The target is a glutathione transferase from Pentapetalae.

Target sequence: MAEEMKLFRTWSTPFALRVVWALQIKGIPYDTIYEDLSNKSSLLLHNNPIYKKETWKQTPLLPEDPYERATARFWAKFGDDKVVPSIWNVYIKQGKEQEEAIITAHGNLKYLEEEPRGKKFFGGEKIRFVDLAFGWLANLVSVLEELKGLTLIEHEKHPLLLAWIQNFTDSSIIKENWPPRDKLITKFHALLEAYISKEAEEK

Starting binder: MSSRLRRKLRAVLEIVLELLDDDVEVHVRREYDPRGDGRDPSYVKITVYFYDPGDFFGDPFVIVFEFRVKDDDD

Here is the predicted structure of the unmutated complex.
Amino acid sequence: MAEEMKLFRTWSTPFALRVVWALQIKGIPYDTIYEDLSNKSSLLLHNNPIYKKETWKQTPLLPEDPYERATARFWAKFGDDKVVPSIWNVYIKQGKEQEEAIITAHGNLKYLEEEPRGKKFFGGEKIRFVDLAFGWLANLVSVLEELKGLTLIEHEKHPLLLAWIQNFTDSSIIKENWPPRDKLITKFHALLEAYISKEAEEK
Amino acid sequence: MSSRLRRKLRAVLEIVLELLDDDVEVHVRREYDPRGDGRDPSYVKITVYFYDPGDFFGDPFVIVFEFRVKDDDD
């Protein structure tokens, strides 16, 4: 019997993964149908419905305290607006601009590095809102480092972030929907080539 | 719409709004059985478009939730 909610997604975007992981944490049942949805008018084909036992866990993603909630939203926005672009620029730019991008990315990472101190996750003992918001850190950076041969997140400089990445990726809820690495490499290789091409045209 | 379905729909919308608030378009559409009386939609579809601000992950990206509306109630 098909589940009453179906989720149509591609497999790789960090933003869709946030939603998928949140559904898993809350125990909200759904059938996943993988599609190429790059065309808004795409017809959806059902691949393989998966039945899940409904549990409906009431695990809050955000703190109840208004100040702590605002702080959590700040970190998520900082990640999306500052950290993501600064990391991509390290791998898109060349020469002096790349050196400047590394300085900027390390500056942003330095602020983030202190947040999980003394905690297993950004959310404390459990994966919460900020952890999900930084899910891209766990799978994007290592792919870019491999593709370009340039290490950005280093054990000497970022031991807390690396420990967090390990804790996050080891969680069973995260593993169940972890994107295949070979597909991530293929996708980000193509994206890097496109962005490097655009950068060259600006000149 | 059943109370269980309404709670699930609310939970999904809250997840989307909290996790993707600034860079999403959310479209809600009801589909009715054309042979019905128009009072019991067959599906509720929520389409969420993600706008990657730097185009770093491919833009636009789409996630679709499709909720089958059932006659039975919890």
């Amino acid at each position: 019997m098909a589940e009453e909610m179906k989720l149509f997604r591609t497999w790789s975007t960090p933003f869709a993964l946030r939603v998928v992981w949140a559904l898993q944490i809350k125990g909200i049942p759904y059938d996943t149908i993988y599609e190429d949805l790059s065309n808004k008018s795409s017809l959806l084909l059902h691949n393989n419905p998966i039945y899940k036992k409904e549990t409906w866990k009431q695990t809050p993603l955000l703190p109840e305290d208004p100040y702590e909630r605002a702080t959590a939203r700040f970190w998520a926005k900082f990640g999306d607006d500052k950290v993501v672009p600064s990391i991509w620029n390290v791998y898109i730019k060349q020469g002096k601009e790349q050196e400047e991008a590394i300085i900027t990315a390390h500056g942003n990472l330095k602020y983030l590095e202190e947040e999980p101190r003394g905690k297993k996750f950004f959310g404390g003992e459990k994966i919460r809102f900020v952890d999900l918001a930084f899910g891209w850190l766990a799978n994007l950076v290592s792919v870019l480092e491999e593709l370009k041969g340039l290490t950005l997140i280093e054990h000497e400089k970022h031991p807390l972030l690396l420990a967090w990445i390990q804790n996050f990726t080891d969680s069973s809820i995260i593993k169940e929907n972890w994107p295949p690495r070979d597909k991530l490499i293929t996708k980000f290789h193509a994206l890097l080539e496109a962005y490097i091409s655009k950068e060259a045209e600006e000149k | 719409m059943s109370s269980r379905l309404r709670r699930k729909l609310r939970a999904v919308l809250e997840i989307v709004l909290e996790l993707l608030d600034d860079d999403v378009e959310v479209h809600v559409r009801r589909e009715y059985d054309p042979r019905g009386d128009g009072r019991d939609p067959s599906y509720v579809k929520i389409t969420v478009y993600f706008y990657d601000p730097g185009d770093f992950f491919g833009d636009p990206f789409v996630i679709v939730f499709e909720f089958r509306v059932k006659d039975d109630d919890d």

Every structure and outcome here comes from prediction, and nothing has been measured.

We begin with K8->L/D55->Q. In the binder's first helix, K8 forms a salt bridge with the target's E4 and touches M5, I28, P29 and W56, while the backbone of loop residue D55 hydrogen-bonds to the target's Y195. The predicted effect is positive, and this mutant becomes the template, the design we edit next. L8 keeps only the contact with the target's W56, and Q55 keeps the backbone bond. Shedding charges near nonpolar surface may help, but the contacts offer no clear explanation.

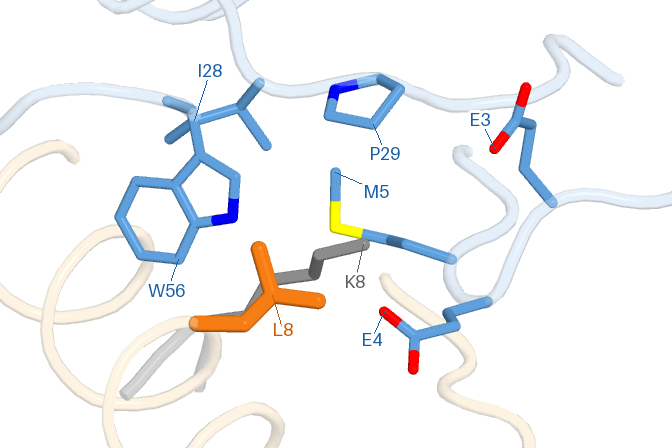
K8->L near the target's E4, M5 and W56, with the old side chain gray, the new one orange and target residues blue. Throughout, dashed lines are the polar contacts of just the one model drawn; some don't hold up in repeat predictions, and the text doesn't count them.

Next is L8->H/I63->F. L8 rests on the target's W56, and I63, in the binder's third strand, on the target's L7, A16 and V19. The calculation disfavors this mutant. H8 keeps its partner and F63 adds the target's R9, but binder R4 loses its salt bridge. Either histidine's polarity or phenylalanine's bulk could be responsible.

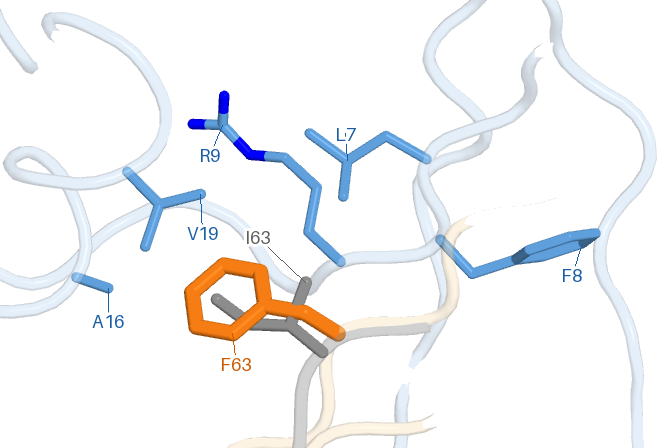
I63->F beside the target's L7, R9, A16 and V19.

Now take E14->Q/L19->V/G54->A/F65->V. E14 has no steady partner, and G54 grazes the target's Y195. Helix residue L19 packs against the target's R18, L61, F129 and L132, and strand residue F65 against its M5, L7 and V19. We expect a far weaker binder. No reliable pose emerges, so we can only suspect the cost of shrinking two packed side chains together.

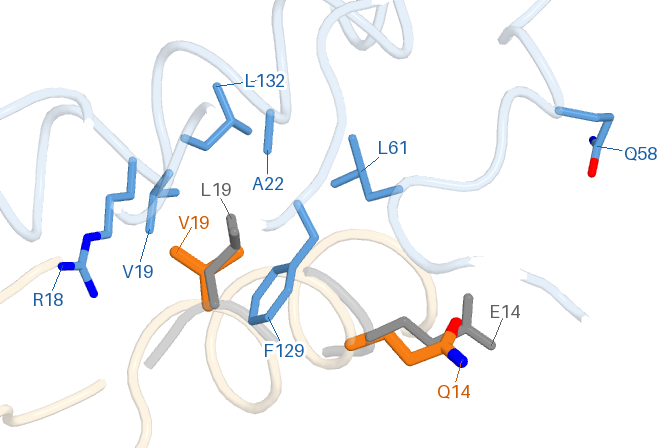
L19->V and E14->Q with the target's R18, L61, F129 and L132.

In I15->L/I63->W/R68->H, I15 starts out against the target's V19, A22, L23 and K26, I63 lies near its A16, and R68 pairs backbones with its E4. The predicted effect is strongly negative, and the binder cannot be placed with confidence. Tryptophan may be too large for position 63, though the other substitutions could also contribute.

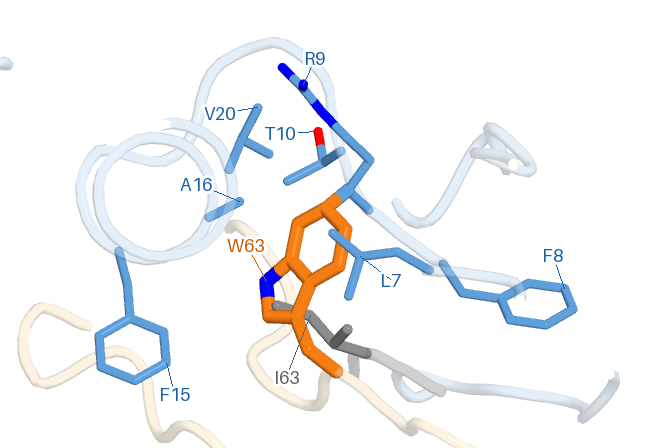
I63->W among the target's L7, R9, A16 and V20.

Consider G54->F/F56->W/V64->T. In the loop, G54 hardly reaches the target, while F56 covers the target's V84, P85 and W88. V64 pairs backbones with the target's F8. This mutant is favored by the calculation and becomes the template. F54 settles among the target's V84, W88, W136, L140 and F188, binder W56 moves against Y195, and T64 preserves the strand pairing. A side chain filling that hydrophobic pocket is a plausible source of the gain, though it is not tested alone.

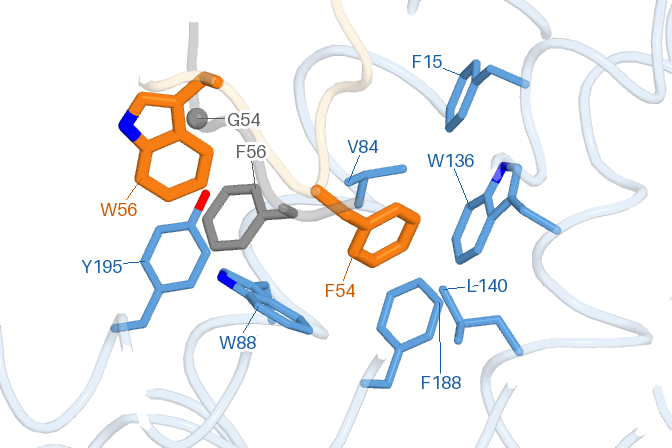
G54->F and F56->W near the target's V84, W88, W136 and Y195, with the old binder laid onto the new pose.

R7->F/E18->K changes two helix residues with only glancing contacts, R7 with the target's W56 and E18 with its L62, R73 and F129. The calculation strongly disfavors it. F7 packs on that tryptophan and K18 on L62, but binder F50 leaves the target's F15. Putting a positive charge near the target's R73 may be costly.

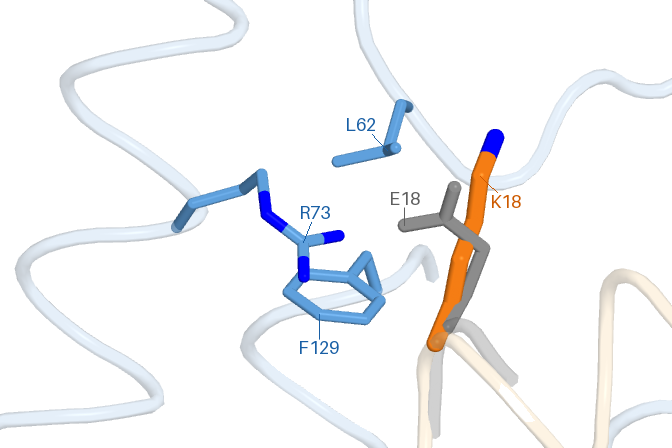
E18->K beside the target's L62, R73 and F129.

We turn to R4->N/L19->A/F50->Y/I63->F. R4 forms a salt bridge with the target's E4, and L19 touches its R18, F129 and L132. F50, in the second strand, covers the target's F15 and A16, and I63 also meets A16. The predicted effect is neutral, so the template stays. N4 loses contact and A19 retains only R18, while Y50 lies on the target's T13 and A16 and F63 spreads across L7, R9, A16, V19 and V20. Gains may offset losses, and phenylalanine at 63 is evidently tolerable in this setting.

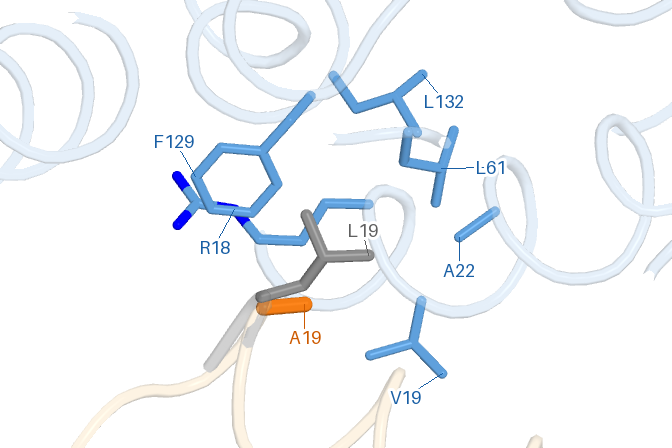
L19->A with the target's R18, F129 and L132.

With R4->Y/R7->A/L20->E, we replace R4, paired with the target's E4; R7, brushing its W56; and L20, packed on its F15 and V19. This is expected to be a much weaker binder. The pose shifts: Y4 and A7 both touch the target's W56, but E20 has no steady partner. A carboxylate probably suits the nonpolar patch under position 20 poorly, and the arginine salt bridge is gone too.

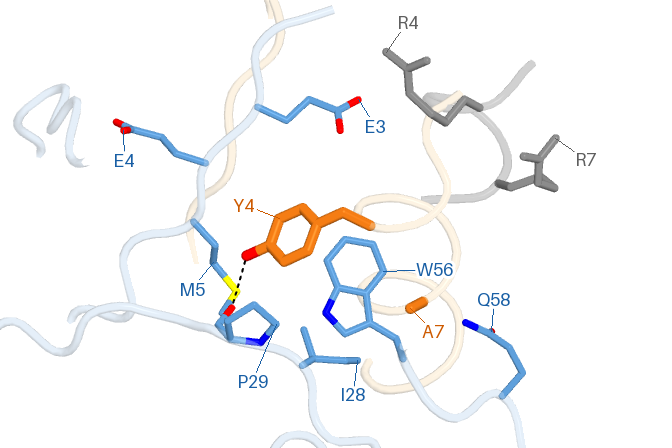
R4->Y and R7->A near the target's E3, E4, I28 and W56, with the old binder laid onto the new pose.

Next comes A11->E/I63->L. Helix residue A11 just reaches the target's I28, and I63 touches its A16. We expect a stronger binder, and both substitutions enter the template. E11 forms a salt bridge with the target's K26 and hydrogen-bonds to its W56 and Q58, while L63 contacts L7, R9, A16 and V19. Both seem well matched, an acid facing polar partners and a flexible hydrocarbon on a mostly nonpolar patch, so the credit is shared.

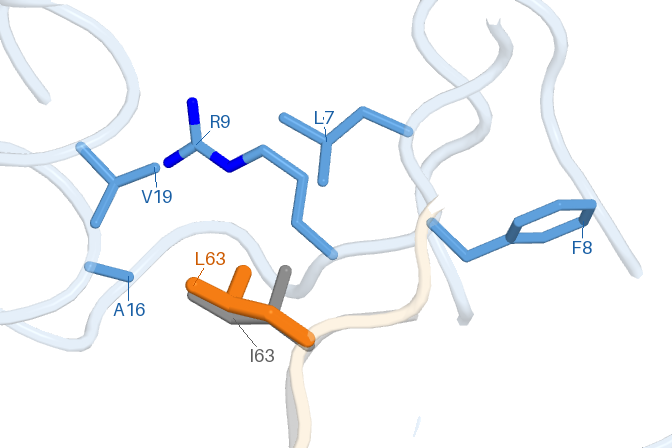
I63->L against the target's L7, R9, A16 and V19.

In L19->F/F67->V, the outgoing L19 touches the target's R18, F129 and L132, and F67, on the third strand, touches its M5. The calculation has no real preference, and we keep the template. F19 adds the target's A22 and L61, and V67 still reaches M5. Both sites appear to accept hydrophobic side chains of different sizes.

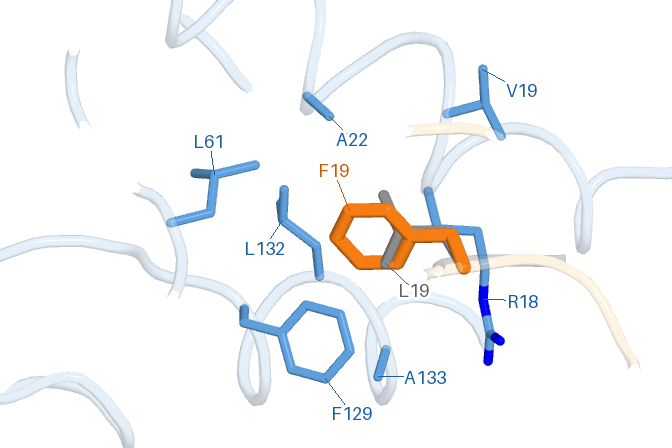
L19->F among the target's R18, A22, L61, F129 and L132.

Now try L8->V/L19->M. L8 packs against the target's E4, M5 and W56, and L19 again sits by its R18, F129 and L132. Here the predicted effect is negative. M19 retains leucine's partners, whereas V8 only skims the target's I28. That points toward position 8, where valine is shorter and less comfortable in a helix.

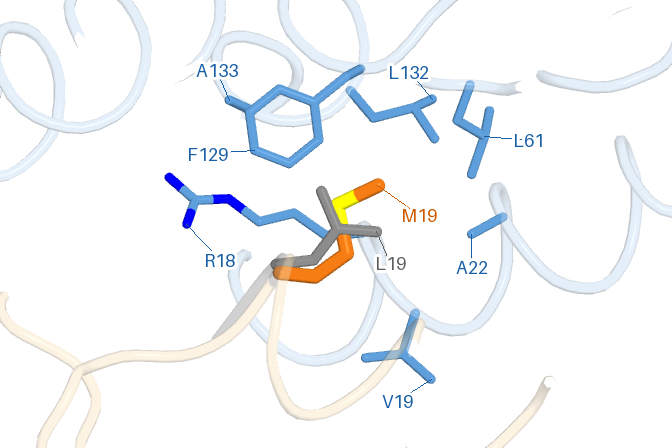
L19->M beside the target's R18, F129 and L132.

F50->K/D71->I replaces F50, lying on the target's F15 and A16, and D71, a loop residue with no steady partner. The mutant is heavily disfavored by the calculation. I71 finds no partner either. K50 keeps only the target's F15, and nearby binder P53 loses its hold on F15 and V84. Lysine may fail to support the loop as a ring does.

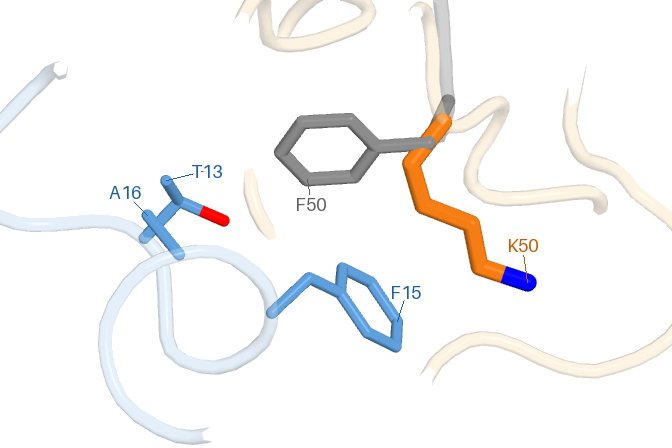
F50->K with the target's T13, F15 and A16.

For I15->Q/L20->F, we start with I15 on the target's V19, A22 and K26, and L20 on its F15 and V19. A far weaker binder is predicted. The pose changes, leaving Q15 by the target's L61 and F20 on its F15 and R18. A polar amide in place of a well-packed isoleucine plausibly unseats the helix.

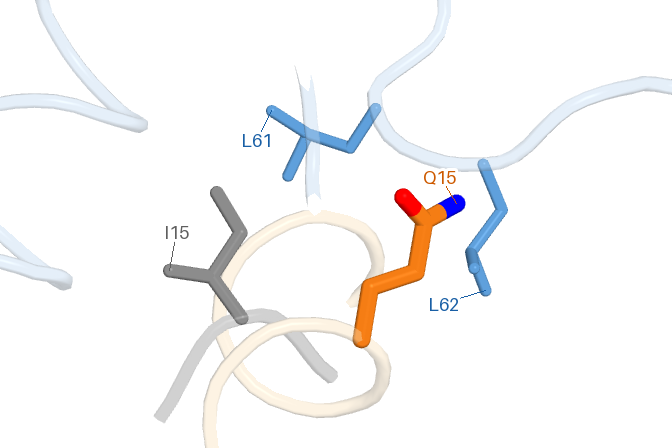
I15->Q near the target's L61 and L62, with the old binder laid onto the new pose.

F50->K/F67->I removes the rings that touch the target's F15 and A16 and its M5, respectively. The calculation disfavors this pair. I67 keeps M5, but K50 again holds only F15, and binder P53 again loses F15 and V84. The same loss with a different companion substitution strengthens the case against lysine at 50.

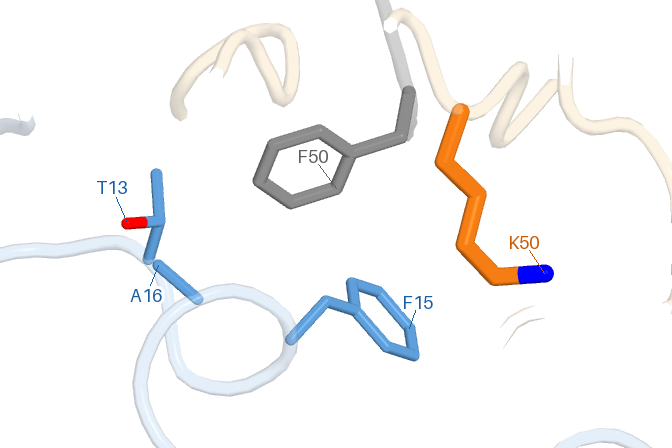
F50->K beside the target's T13, F15 and A16.

Now we combine L20->F/F67->V, where L20 touches the target's F15 and V19 and F67 its M5. Predicted binding is essentially unchanged, and the template stands. F20 keeps both partners and adds the target's R18, while V67 stays on M5. Since phenylalanine is tolerated at 20, glutamine at 15 looks like the main problem in I15->Q/L20->F.

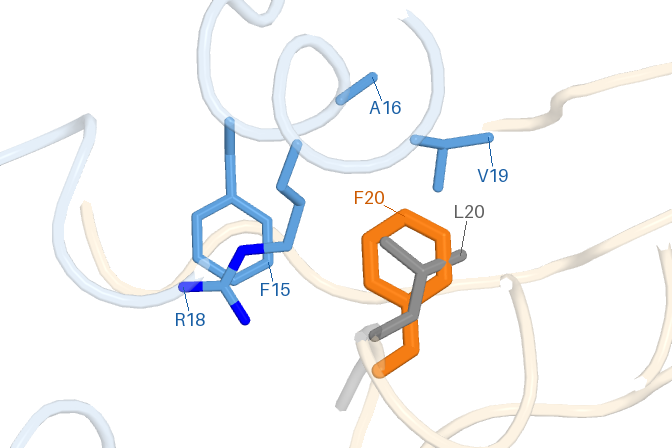
L20->F against the target's F15, A16, R18 and V19.

Take E18->D/F54->L. E18 now touches the target's L62 and forms a salt bridge with R73, and F54 occupies the pocket lined by the target's V84, W88, W136, L140 and F188. The predicted effect is neutral, so neither substitution is kept. D18 preserves the salt bridge. L54 retains V84 and W88 and adds F15, but gives up the other pocket residues. An acid at 18 and a hydrophobic group at 54 may matter more than their exact size.

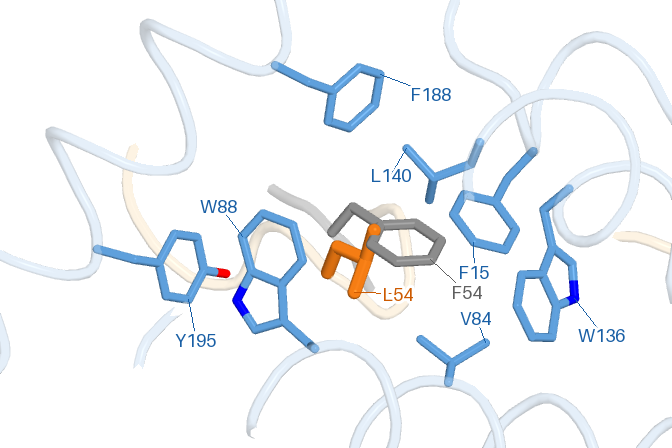
F54->L with the target's F15, V84, W88, W136 and F188.

E11->F/E18->T/F54->Y alters E11, paired with the target's K26, W56 and Q58; E18, paired with its R73; and F54 in the pocket. The predicted effect is large and negative. In a shifted pose, F11 lies on the target's A22, L23, K26 and I28, T18 on L62 and F129, and Y54 only on P85. Both residues' salt bridges vanish, and tyrosine's hydroxyl may be unwelcome in the pocket, but we cannot separate these costs.

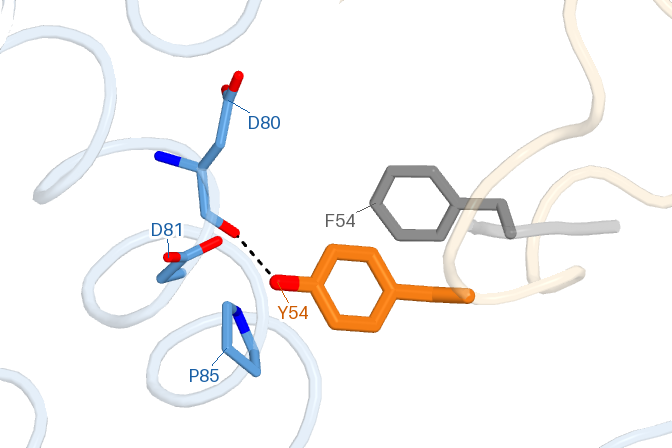
F54->Y near the target's D80, D81 and P85, with the old binder laid onto the new pose.

Then comes L20->F/W56->P/F67->V/K70->P. L20 touches the target's F15 and V19, binder W56 its Y195, and F67 its M5, while loop residue K70 has no steady partner. This is expected to be a stronger binder, and it becomes the template. F20 covers the target's F15, A16, R18 and V19, P56 stays on Y195, V67 stays on M5, and P70 remains free. Because L20->F/F67->V alone was neutral, the gain seems to need one or both prolines. They add no partners of their own, but may stiffen the loops.

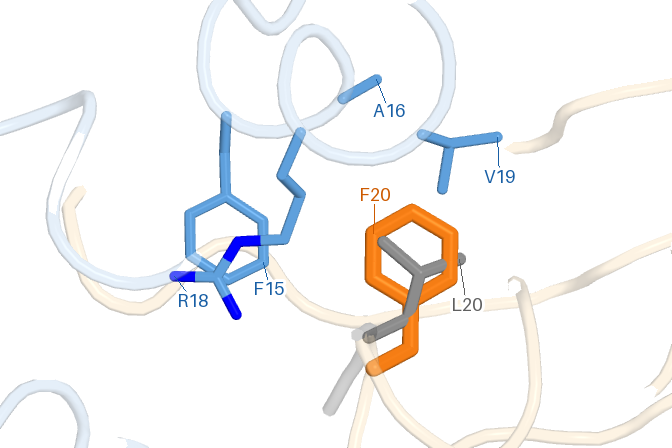
L20->F among the target's F15, A16, R18 and V19.

That mutant is the best overall, predicted to bind far more strongly than the start, with a confidently modelled interface. Relative to the start, it carries K8->L/A11->E/L20->F/G54->F/D55->Q/W56->P (originally F56), together with I63->L/V64->T/F67->V/K70->P.

Final binder: MSSRLRRLLREVLEIVLELFDDDVEVHVRREYDPRGDGRDPSYVKITVYFYDPFQPFGDPFVLTFEVRVPDDDD

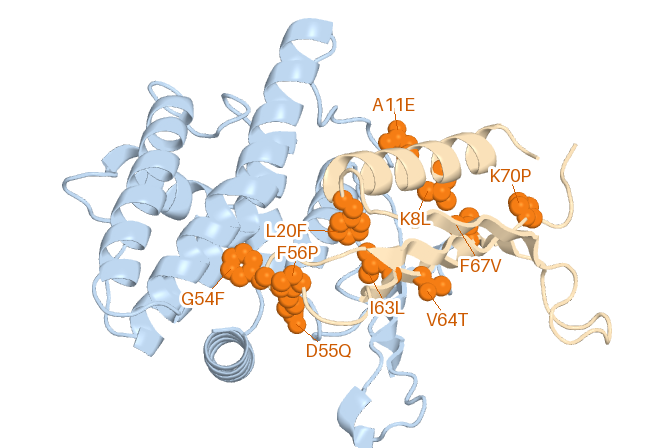
The whole final complex, with the target pale blue, the binder pale orange and side chains that differ from the start as orange spheres.

So what does this target want? The predictions favor a helix with leucine at 8 against the target's M5 and W56, isoleucine at 15 on its V19 and A22, and leucine or phenylalanine at 20 on its F15. Acids suit positions 11 and 18, facing the target's K26 and R73, while position 19 tolerates several sizes.

They also favor an aromatic ring at 50 near the target's A16, phenylalanine or leucine at 54 against its V84 and W88, and proline at 56, 70 or both. Binder positions 64, 66 and 68 pair backbones with the target's F8, K6 and E4, supported by hydrophobic side chains at 63, 65 and 67.

What the predictions discourage most consistently is lysine at 50. With the caution that these substitutions all came in combinations, they also argue against polar or charged groups at 15 and 20, valine at 8, a positive charge at 18, tyrosine at 54 and tryptophan at 63.